The target was the nucleoside diphosphate kinase regulator from Ferrovibrio.

Target sequence: MSFLDPRPAIILTSSDADRLSALAEAARSSQPAVADMLEAEVARADIVAPGDVPPDTVTMNSHVTFGYDHARRSHWLTLVYPGEADLDLAKISVTTPVGAALIGLREGQSIGWSTASGAVRRITLHKVAYQPERAGRYDR

Starting minibinder: HSEEEIQELISLHRELVKELKKYSGPSEKMNYFIDVAKNAEDYSYDDLVDEVDWAKQFLMSAVEARRLRENQ

Folding the sequences together gives this model.
Amino acid sequence: MSFLDPRPAIILTSSDADRLSALAEAARSSQPAVADMLEAEVARADIVAPGDVPPDTVTMNSHVTFGYDHARRSHWLTLVYPGEADLDLAKISVTTPVGAALIGLREGQSIGWSTASGAVRRITLHKVAYQPERAGRYDR
Amino acid sequence: HSEEEIQELISLHRELVKELKKYSGPSEKMNYFIDVAKNAEDYSYDDLVDEVDWAKQFLMSAVEARRLRENQ
């Protein structure tokens, strides 16, 4: 997986940046491609305090809707760390291609990537329905 | 796109949904996947490509979460 240009600037909270860096380090030996991807996202992000993140930005534990650019259908998820993933609650890991593409995006932004087979996927963030930081929840 | 290509995507999506059922009971999200699989012949090729990718995202995520919980 590699992200395609143009790549929008992303915004991460300092706590998410720290935890994503720790996740990348933990993934280094068993999932080096995931580790590389997460490190690259953290390195290019604008890092802000949790109280300063714009309310329309995808943070960890945000509830969001997005769509694939060539389809009319919307999808919804909660973006979580890997051990918290849960199909019943629509919680999907940040280590998935869609999860990695969504983190730090703002409403209306799009991002694309190529798969290992060369297929191109592109998504657009539609709505951040719940953001923990906007609700004053800095621990989730 | 050929009818054969469409039927291959439908078959793959249904296999993915069968695997997802191993990780979920009844839920809004699982009902979504089941409904798409049930009505798959009503979907365009592009929609099926997207739905297959979406199902793969959840399956990948569910497999990882179970592995992590079992290693505690």
């Amino acid at each position: 997986m590699s992200f395609l240009d143009p790549r929008p600037a992303i915004i991460l909270t300092s706590s998410d940046a720290d935890r994503l860096s720790a996740l990348a380090e933990a993934a280094r030996s068993s999932q080096p491609a995931v580790a590389d991807m997460l490190e690259a996202e953290v390195a290019r992000a604008d890092i802000v305090a949790p109280g300063d993140v714009p309310p329309d930005t995808v943070t960890m534990n945000s509830h969001v809707t997005f769509g694939y650019d060539h389809a009319r259908r919307s999808h919804w998820l909660t973006l979580v760390y890997p051990g918290e993933a849960d199909l019943d609650l629509a919680k999907i890991s940040v280590t998935t291609p869609v999860g990695a593409a969504l983190i730090g995006l703002r409403e209306g932004q799009s991002i694309g990537w190529s798969t290992a087979s060369g297929a191109v996927r592109r998504i657009t963030l539609h709505k951040v329905a719940y953001q923990p930081e906007r609700a004053g929840r800095y621990d989730r | 796109h050929s009818e054969e290509e469409i039927q291959e995507l439908i078959s793959l999506h249904r296999e993915l949904v069968k695997e997802l059922k191993k990780y979920s009971g009844p839920s809004e999200k699982m009902n979504y996947f089941i409904d798409v699989a049930k009505n798959a012949e009503d979907y365009s090729y592009d929609d099926l490509v997207d739905e297959v990718d979406w199902a793969k995202q959840f399956l990948m995520s569910a497999v990882e979460a179970r592995r992590l919980r079992e290693n505690q």

All structures and binding effects described here were predicted by computation, not measured.

Trial 1 made D46H and S61Y in the binder's third helix. Asp46 had rested against target His70, while Ser61 had touched target Ile92 and hydrogen-bonded to the Ser93 backbone. Predicted affinity was essentially unchanged, so the starting design remained the incumbent. His46 found no steady partner, and Tyr61 lay against target Ile92, Thr96 and Val98. The ring's extra packing may have offset the lost hydrogen bond, though contacts also shifted elsewhere.

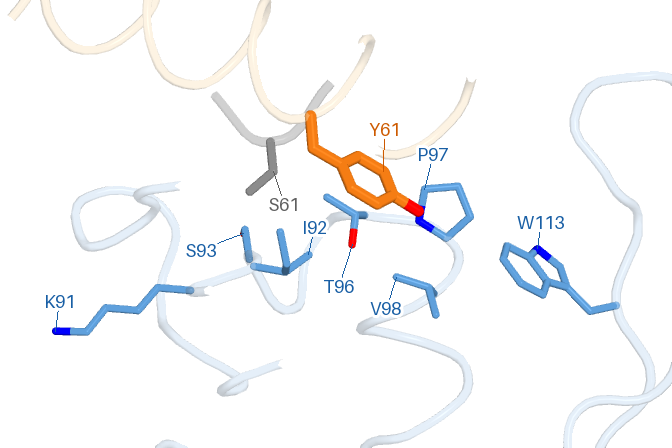
S61Y, with the old side chain gray, the new one orange, and target residues including Ile92, Ser93 and Val98 blue. Each close-up shows one of several predicted models, with close polar atoms joined by dashes; the text goes by what most predictions agree on, which may be fewer bonds.

Trial 2 combined Y32R and E64R. Binder Tyr32 had contacted target Arg73 and His75, hydrogen-bonding to the former, and Glu64 had touched target Pro82 and hydrogen-bonded to Thr95. The variant ranked worse. Arg32 brought a positive charge close to target Arg73, and Arg64 only grazed target Gln31 and Pro82. Charge repulsion and lost hydrogen bonds were both plausible causes.

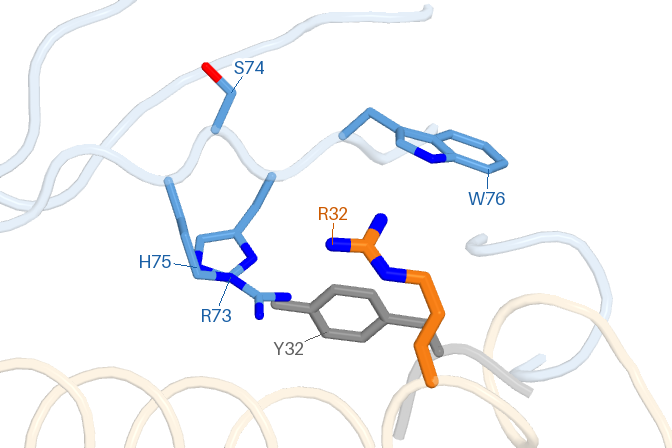
Y32R beside target Arg73, His75 and Trp76.

In trial 3, L20K replaced a first-helix leucine that leaned on target Leu87, and R69Y replaced an arginine that hydrogen-bonded to the target backbone at Gly83 and Ala85. The predicted loss was large. No reliable bound arrangement emerged, so there were no new contacts to inspect. A charge beside hydrophobic Leu87 could have been costly, but neither substitution was tested alone.

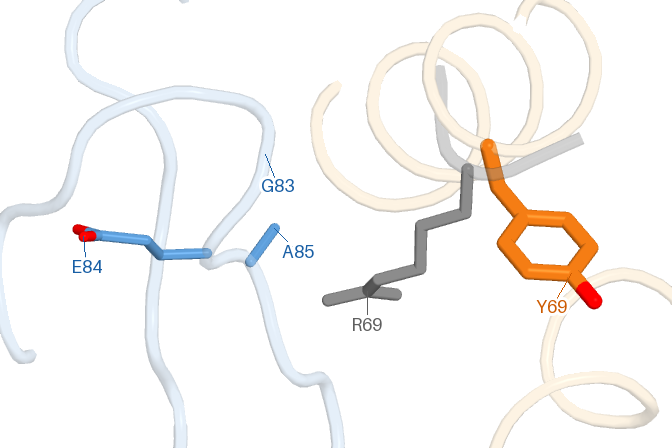
R69Y near target Gly83, Glu84 and Ala85.

Trial 4 paired Q57N with R69L, both in the third helix. Gln57 had touched target Pro97 and Val98 and hydrogen-bonded to the Val98 backbone, while Arg69 had bonded to the target backbone at Gly83 and Ala85. Predicted affinity increased, and both substitutions passed into the new incumbent. Asn57 kept the Val98 bond with a shorter side chain, whereas Leu69 had no lasting contact. Elsewhere, hydrogen bonds appeared from binder Ser27, Trp54 and Glu64 to target Asp88, Tyr68 and Ser93, respectively, although binder Tyr43 lost its bond to Arg73. The shorter amide may have let the helix settle more favorably, but the gain belonged to the pair.

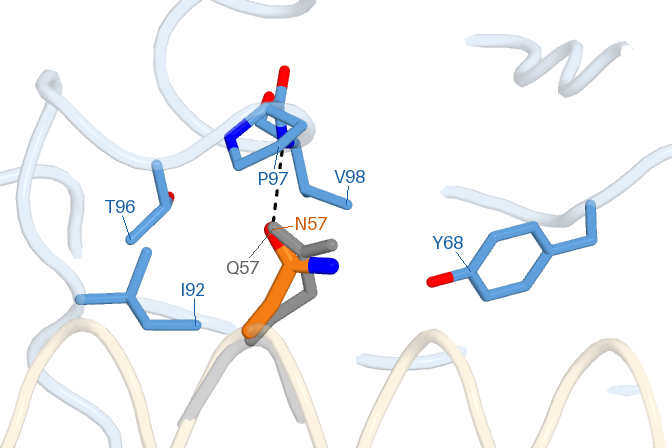
Q57N beside target Thr96, Pro97 and Val98.

Trial 5 tried Y43F and F58Q. The binder's loop residue Tyr43 had lain against target Arg73, and Phe58 had nestled among target Leu87, Ala90 and Ile92. This combination was expected to hurt badly, and the complex could not be modelled with confidence. Putting a polar amide into a hydrophobic patch seemed a likelier cause than removing the tyrosine hydroxyl.

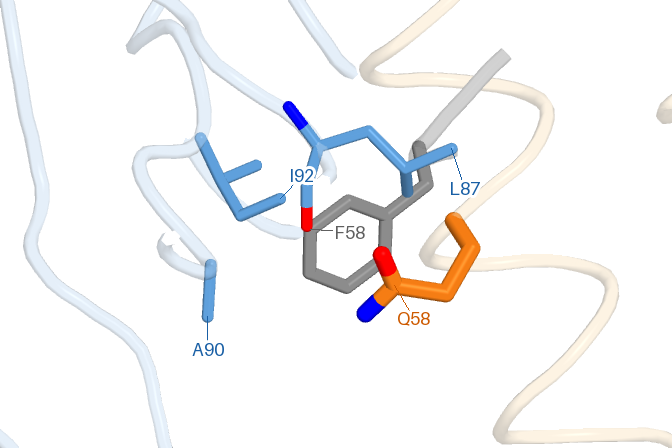
F58Q among target Leu87, Ala90 and Ile92.

For trial 6, the substitutions were S24F and L68V. Ser24, in the loop after the binder's first helix, had touched target Leu87 and hydrogen-bonded to Asp88, while binder Leu68 had met target Pro82. The result was a predicted loss. Phe24 spread over target Ala85, Asp86 and Leu87, and Val68 reached target Pro82 and Gly83. However, the serine's hydrogen bond was gone, and binder Leu20 and Ser27 lost their contacts with Leu87 and Asp88. The bulky ring may have made room by displacing its neighbors.

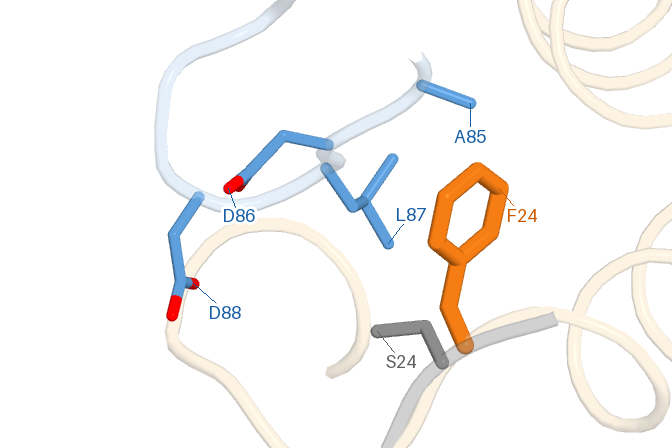
S24F alongside target Ala85 through Asp88.

Trial 7 introduced K29L and D50V. Lys29, in the binder's second helix, had contacted target Trp76 and Leu87 and hydrogen-bonded to the Trp76 backbone. Binder Asp50 had rested on target Tyr68. The variant ranked better and became the incumbent, carrying both changes forward. Leu29 gave up the hydrogen bond but fitted against target Trp76, Leu87 and Ala90, while Val50 touched target Tyr68 and Ala71. Among other shifts, binder Glu51 gained a hydrogen bond to target His75. Nonpolar side chains probably covered these largely nonpolar surfaces without the cost of stripping water from a charge, though their separate contributions were unresolved.

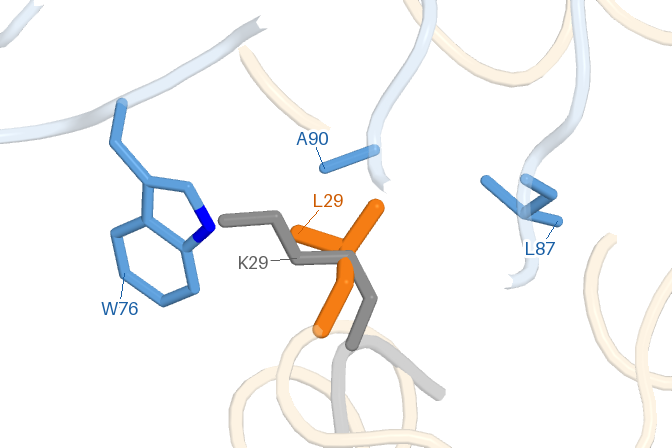
K29L beside target Trp76, Leu87 and Ala90.

Trial 8 made K56E and L69R at binder positions that had no steady contact with the target. The ranking hardly moved, and the incumbent stayed. Glu56 remained out of contact, while Arg69 recovered its hydrogen bonds to the target backbone at Gly83 and Ala85. Those bonds apparently added little, perhaps because water could satisfy the same groups.

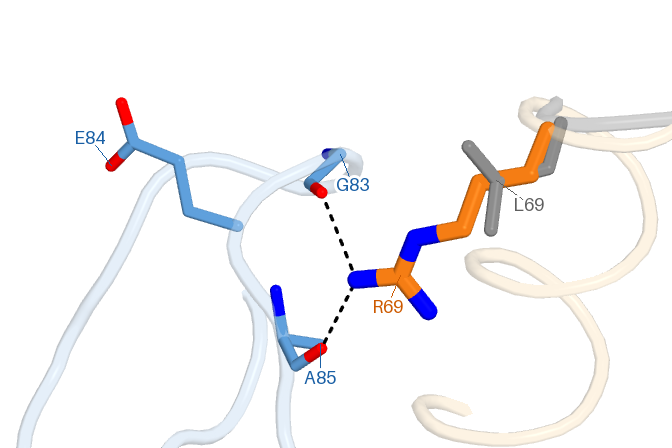
L69R near target Gly83, Glu84 and Ala85.

Y23V and G25N came together in trial 9. Binder Tyr23 had only brushed target Leu87, and the Gly25 backbone had hydrogen-bonded to target Asp88. Predicted affinity decreased. Val23 still made only a glancing contact. Asn25 kept the backbone bond and added a side-chain bond to Asp88, but binder Ser24 lost its own. That exchange did not clearly explain the result, and a change in the loop's shape or support was possible.

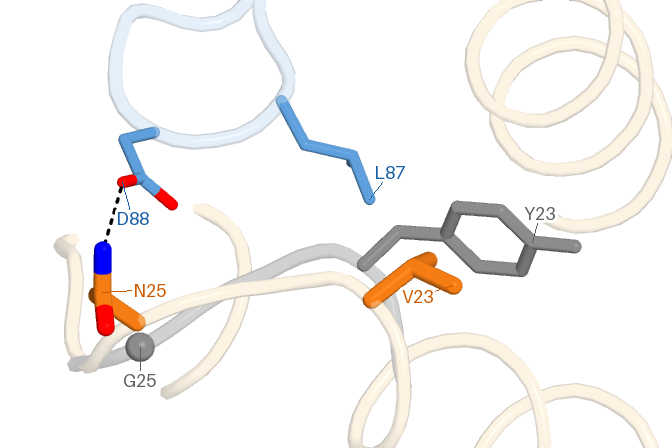
G25N and Y23V near target Leu87 and Asp88.

Trial 10 tested P26D and W54I. Binder Pro26 had no consistent partner, whereas Trp54 had lain against target Tyr68, His75 and Trp76. The pair was expected neither to help nor to hurt, and was not kept. Asp26 stayed off the interface, Ile54 met target Phe66, His75 and Val98, and binder Tyr32 gained packing and a hydrogen bond with His75. A smaller hydrophobic residue could apparently serve here when the surrounding contacts adjusted.

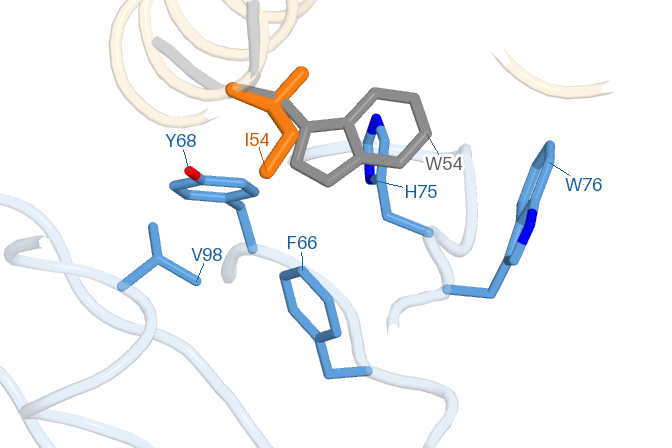
W54I among target Phe66, Tyr68, His75, Trp76 and Val98.

In trial 11, S27G altered a loop serine that touched target Asp88, and M30L altered a second-helix methionine that touched target Leu87. The variant ranked far worse. Neither new residue held a steady contact. Glycine may have loosened the loop, and branched leucine may have lacked methionine's reach.

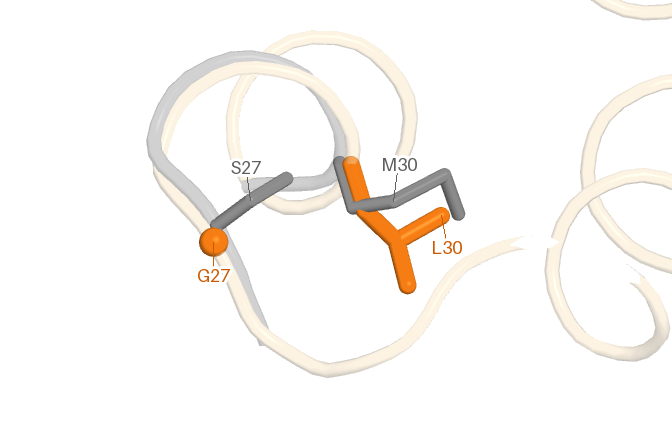
S27G and M30L, with the old binder laid onto the new pose and no target residue close enough to draw.

Trial 12 combined S27R with E51N. Binder Ser27 had sat against target Asp88, and Glu51 had both touched and hydrogen-bonded to target His75. Predicted affinity decreased sharply, and the binder's placement became uncertain. Arginine might have been too large for the loop despite the nearby negative charge, or asparagine too short to reach His75.

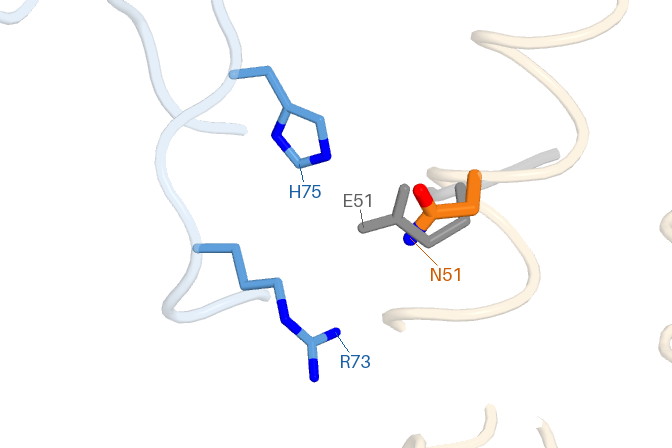
E51N near target Arg73 and His75, with the variant laid onto the incumbent's pose.

Trial 13 made L20I and W54H, changing the binder leucine against target Leu87 and the tryptophan against target Tyr68, His75 and Trp76. A large predicted loss followed, with no trustworthy model of the complex. Since isoleucine had been tolerated at position 54, histidine's polarity was a better suspect than its smaller size. Moving the side-chain branch closer to the backbone at position 20 could also have disturbed the first helix.

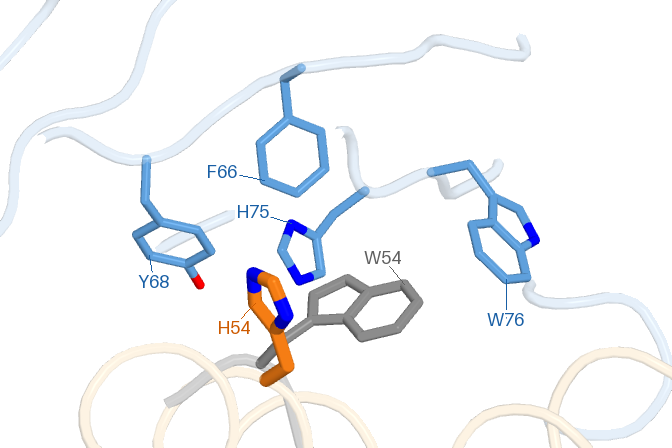
W54H near target Phe66, Tyr68, His75 and Trp76, with the variant superimposed on the incumbent's pose.

The substitutions in trial 14 were S24N and E64S. Binder Ser24 had contacted target Leu87 and Asp88, and Glu64 had touched target Pro82 while hydrogen-bonding to Thr95. Together they were expected to hurt considerably. Asn24 hydrogen-bonded to Asp88 and the Leu87 backbone, but Ser64 merely skimmed target Gln31, and binder Val50 lost touch with target Ala71. With position 24 still well engaged, losing the glutamate's interactions looked the likelier explanation.

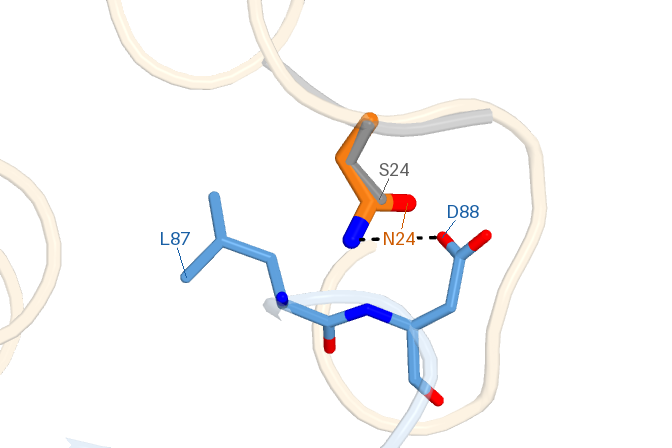
S24N beside target Leu87 and Asp88.

Trial 15 exchanged third-helix glutamates for aromatics through E51W and E64Y. Glu51 had hydrogen-bonded to target His75, and Glu64 to target Thr95 while resting on Pro82. This variant ranked far worse and yielded no dependable binding geometry. The large rings may have crowded sites better suited to flexible hydrogen-bond acceptors.

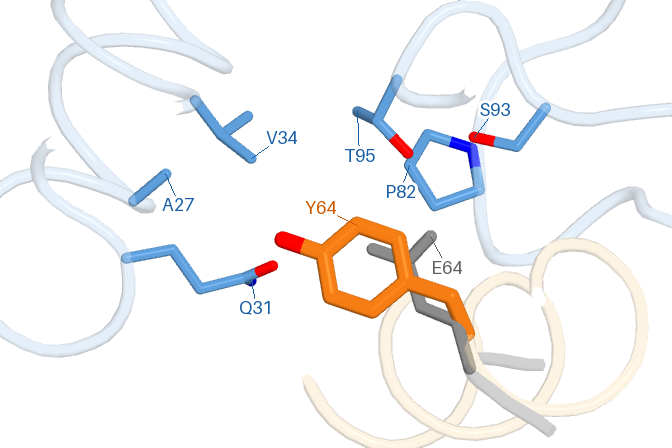
E64Y near target Gln31, Pro82, Ser93 and Thr95, with the variant laid onto the incumbent's pose.

Trial 16 paired G25H with V49D. Binder Gly25 had bonded through its backbone to target Asp88, and Val49 had just grazed target Arg121. Predicted affinity stayed about level, leaving the incumbent in place. His25 kept the backbone bond and added a side-chain bond to Asp88, while Asp49 formed a salt bridge with Arg121. Binder Ser24 lost its Asp88 bond, and that trade, along with the cost of desolvating charges, may have cancelled any benefit.

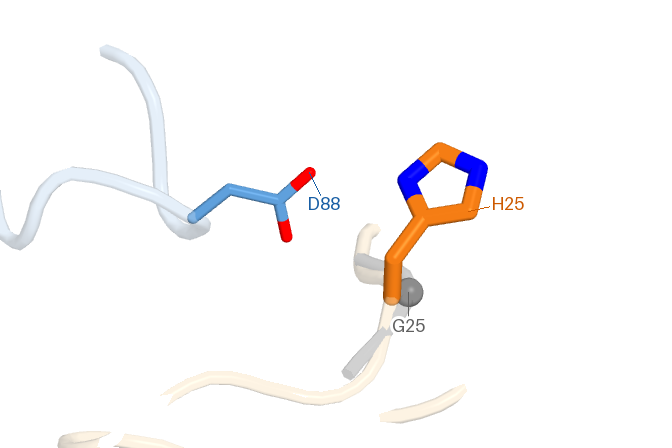
G25H next to target Asp88.

In trial 17, S24Y replaced the binder serine at target Leu87 and Asp88, and L29M replaced the leucine seated against target Trp76, Leu87 and Ala90. The predicted loss was severe, and the binder could not be placed reliably. Tyrosine may have crowded the loop, as phenylalanine seemed to, although a poorer fit of methionine could not be excluded.

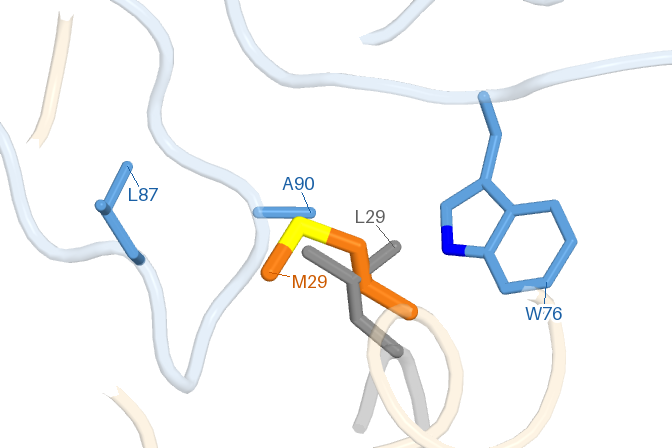
L29M beside target Trp76, Leu87 and Ala90.

Trial 18 introduced N57I and R67Y. Binder Asn57 had touched target Thr96 and Val98 and hydrogen-bonded to the Val98 backbone, while Arg67 had scarcely reached target Gln31. Predicted affinity decreased greatly. Ile57 lay against target Ile92, Thr96 and Val98, but its side chain could not hydrogen-bond. Tyr67 had no steady partner, and binder Asp53 lost its bond to target Tyr68. The added packing probably could not make up for leaving a target backbone group unpaired.

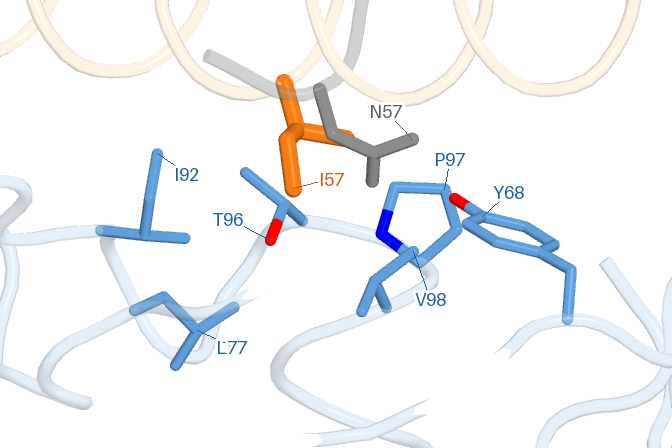
N57I among target Tyr68, Ile92, Thr96 and Val98.

The best design overall was the incumbent from trial 7, which carried K29L, D50V, Q57N and R69L. It ranked far better than the start, and its interface was predicted with confidence.

Final sequence: HSEEEIQELISLHRELVKELKKYSGPSELMNYFIDVAKNAEDYSYDDLVVEVDWAKNFLMSAVEARRLLENQ

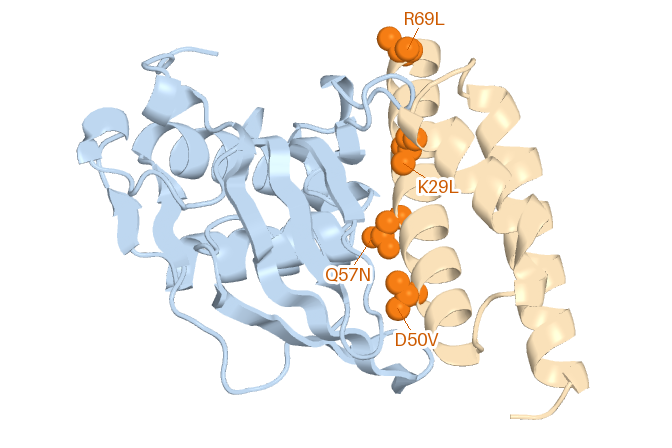
The whole final complex, with the target pale blue, the binder pale orange and side chains that differ from the start as orange spheres.

Because substitutions came in pairs, the preferences at single positions remained inferences. The predictions favored nonpolar coverage of the target surface formed by Trp76, Leu87, Ala90 and Ile92, supplied by binder Leu20, Leu29, Met30 and Phe58. They also favored hydrophobic residues around target Tyr68 and His75, with valine at binder position 50 and tryptophan or isoleucine at 54.

Around that packing, the better-ranked designs kept well-placed polar groups: a small serine at binder position 24 for target Asp88, an amide at 57 for the target's Val98 backbone, and glutamates at 51 and 64 for target His75 and Thr95. Every variant that replaced binder Leu20, Ser24, Ser27, Glu51 or Glu64 ranked lower.

The predictions argued against polar or charged residues at binder positions 20, 54 and 58, bulky rings at 24, 51 and 64, and a positive charge beside target Arg73. Extra hydrogen bonds or salt bridges from positions 25, 49 and 69 brought no predicted gain, so the models favored preserving the fitted hydrophobic surface and its existing polar partners over simply adding contacts.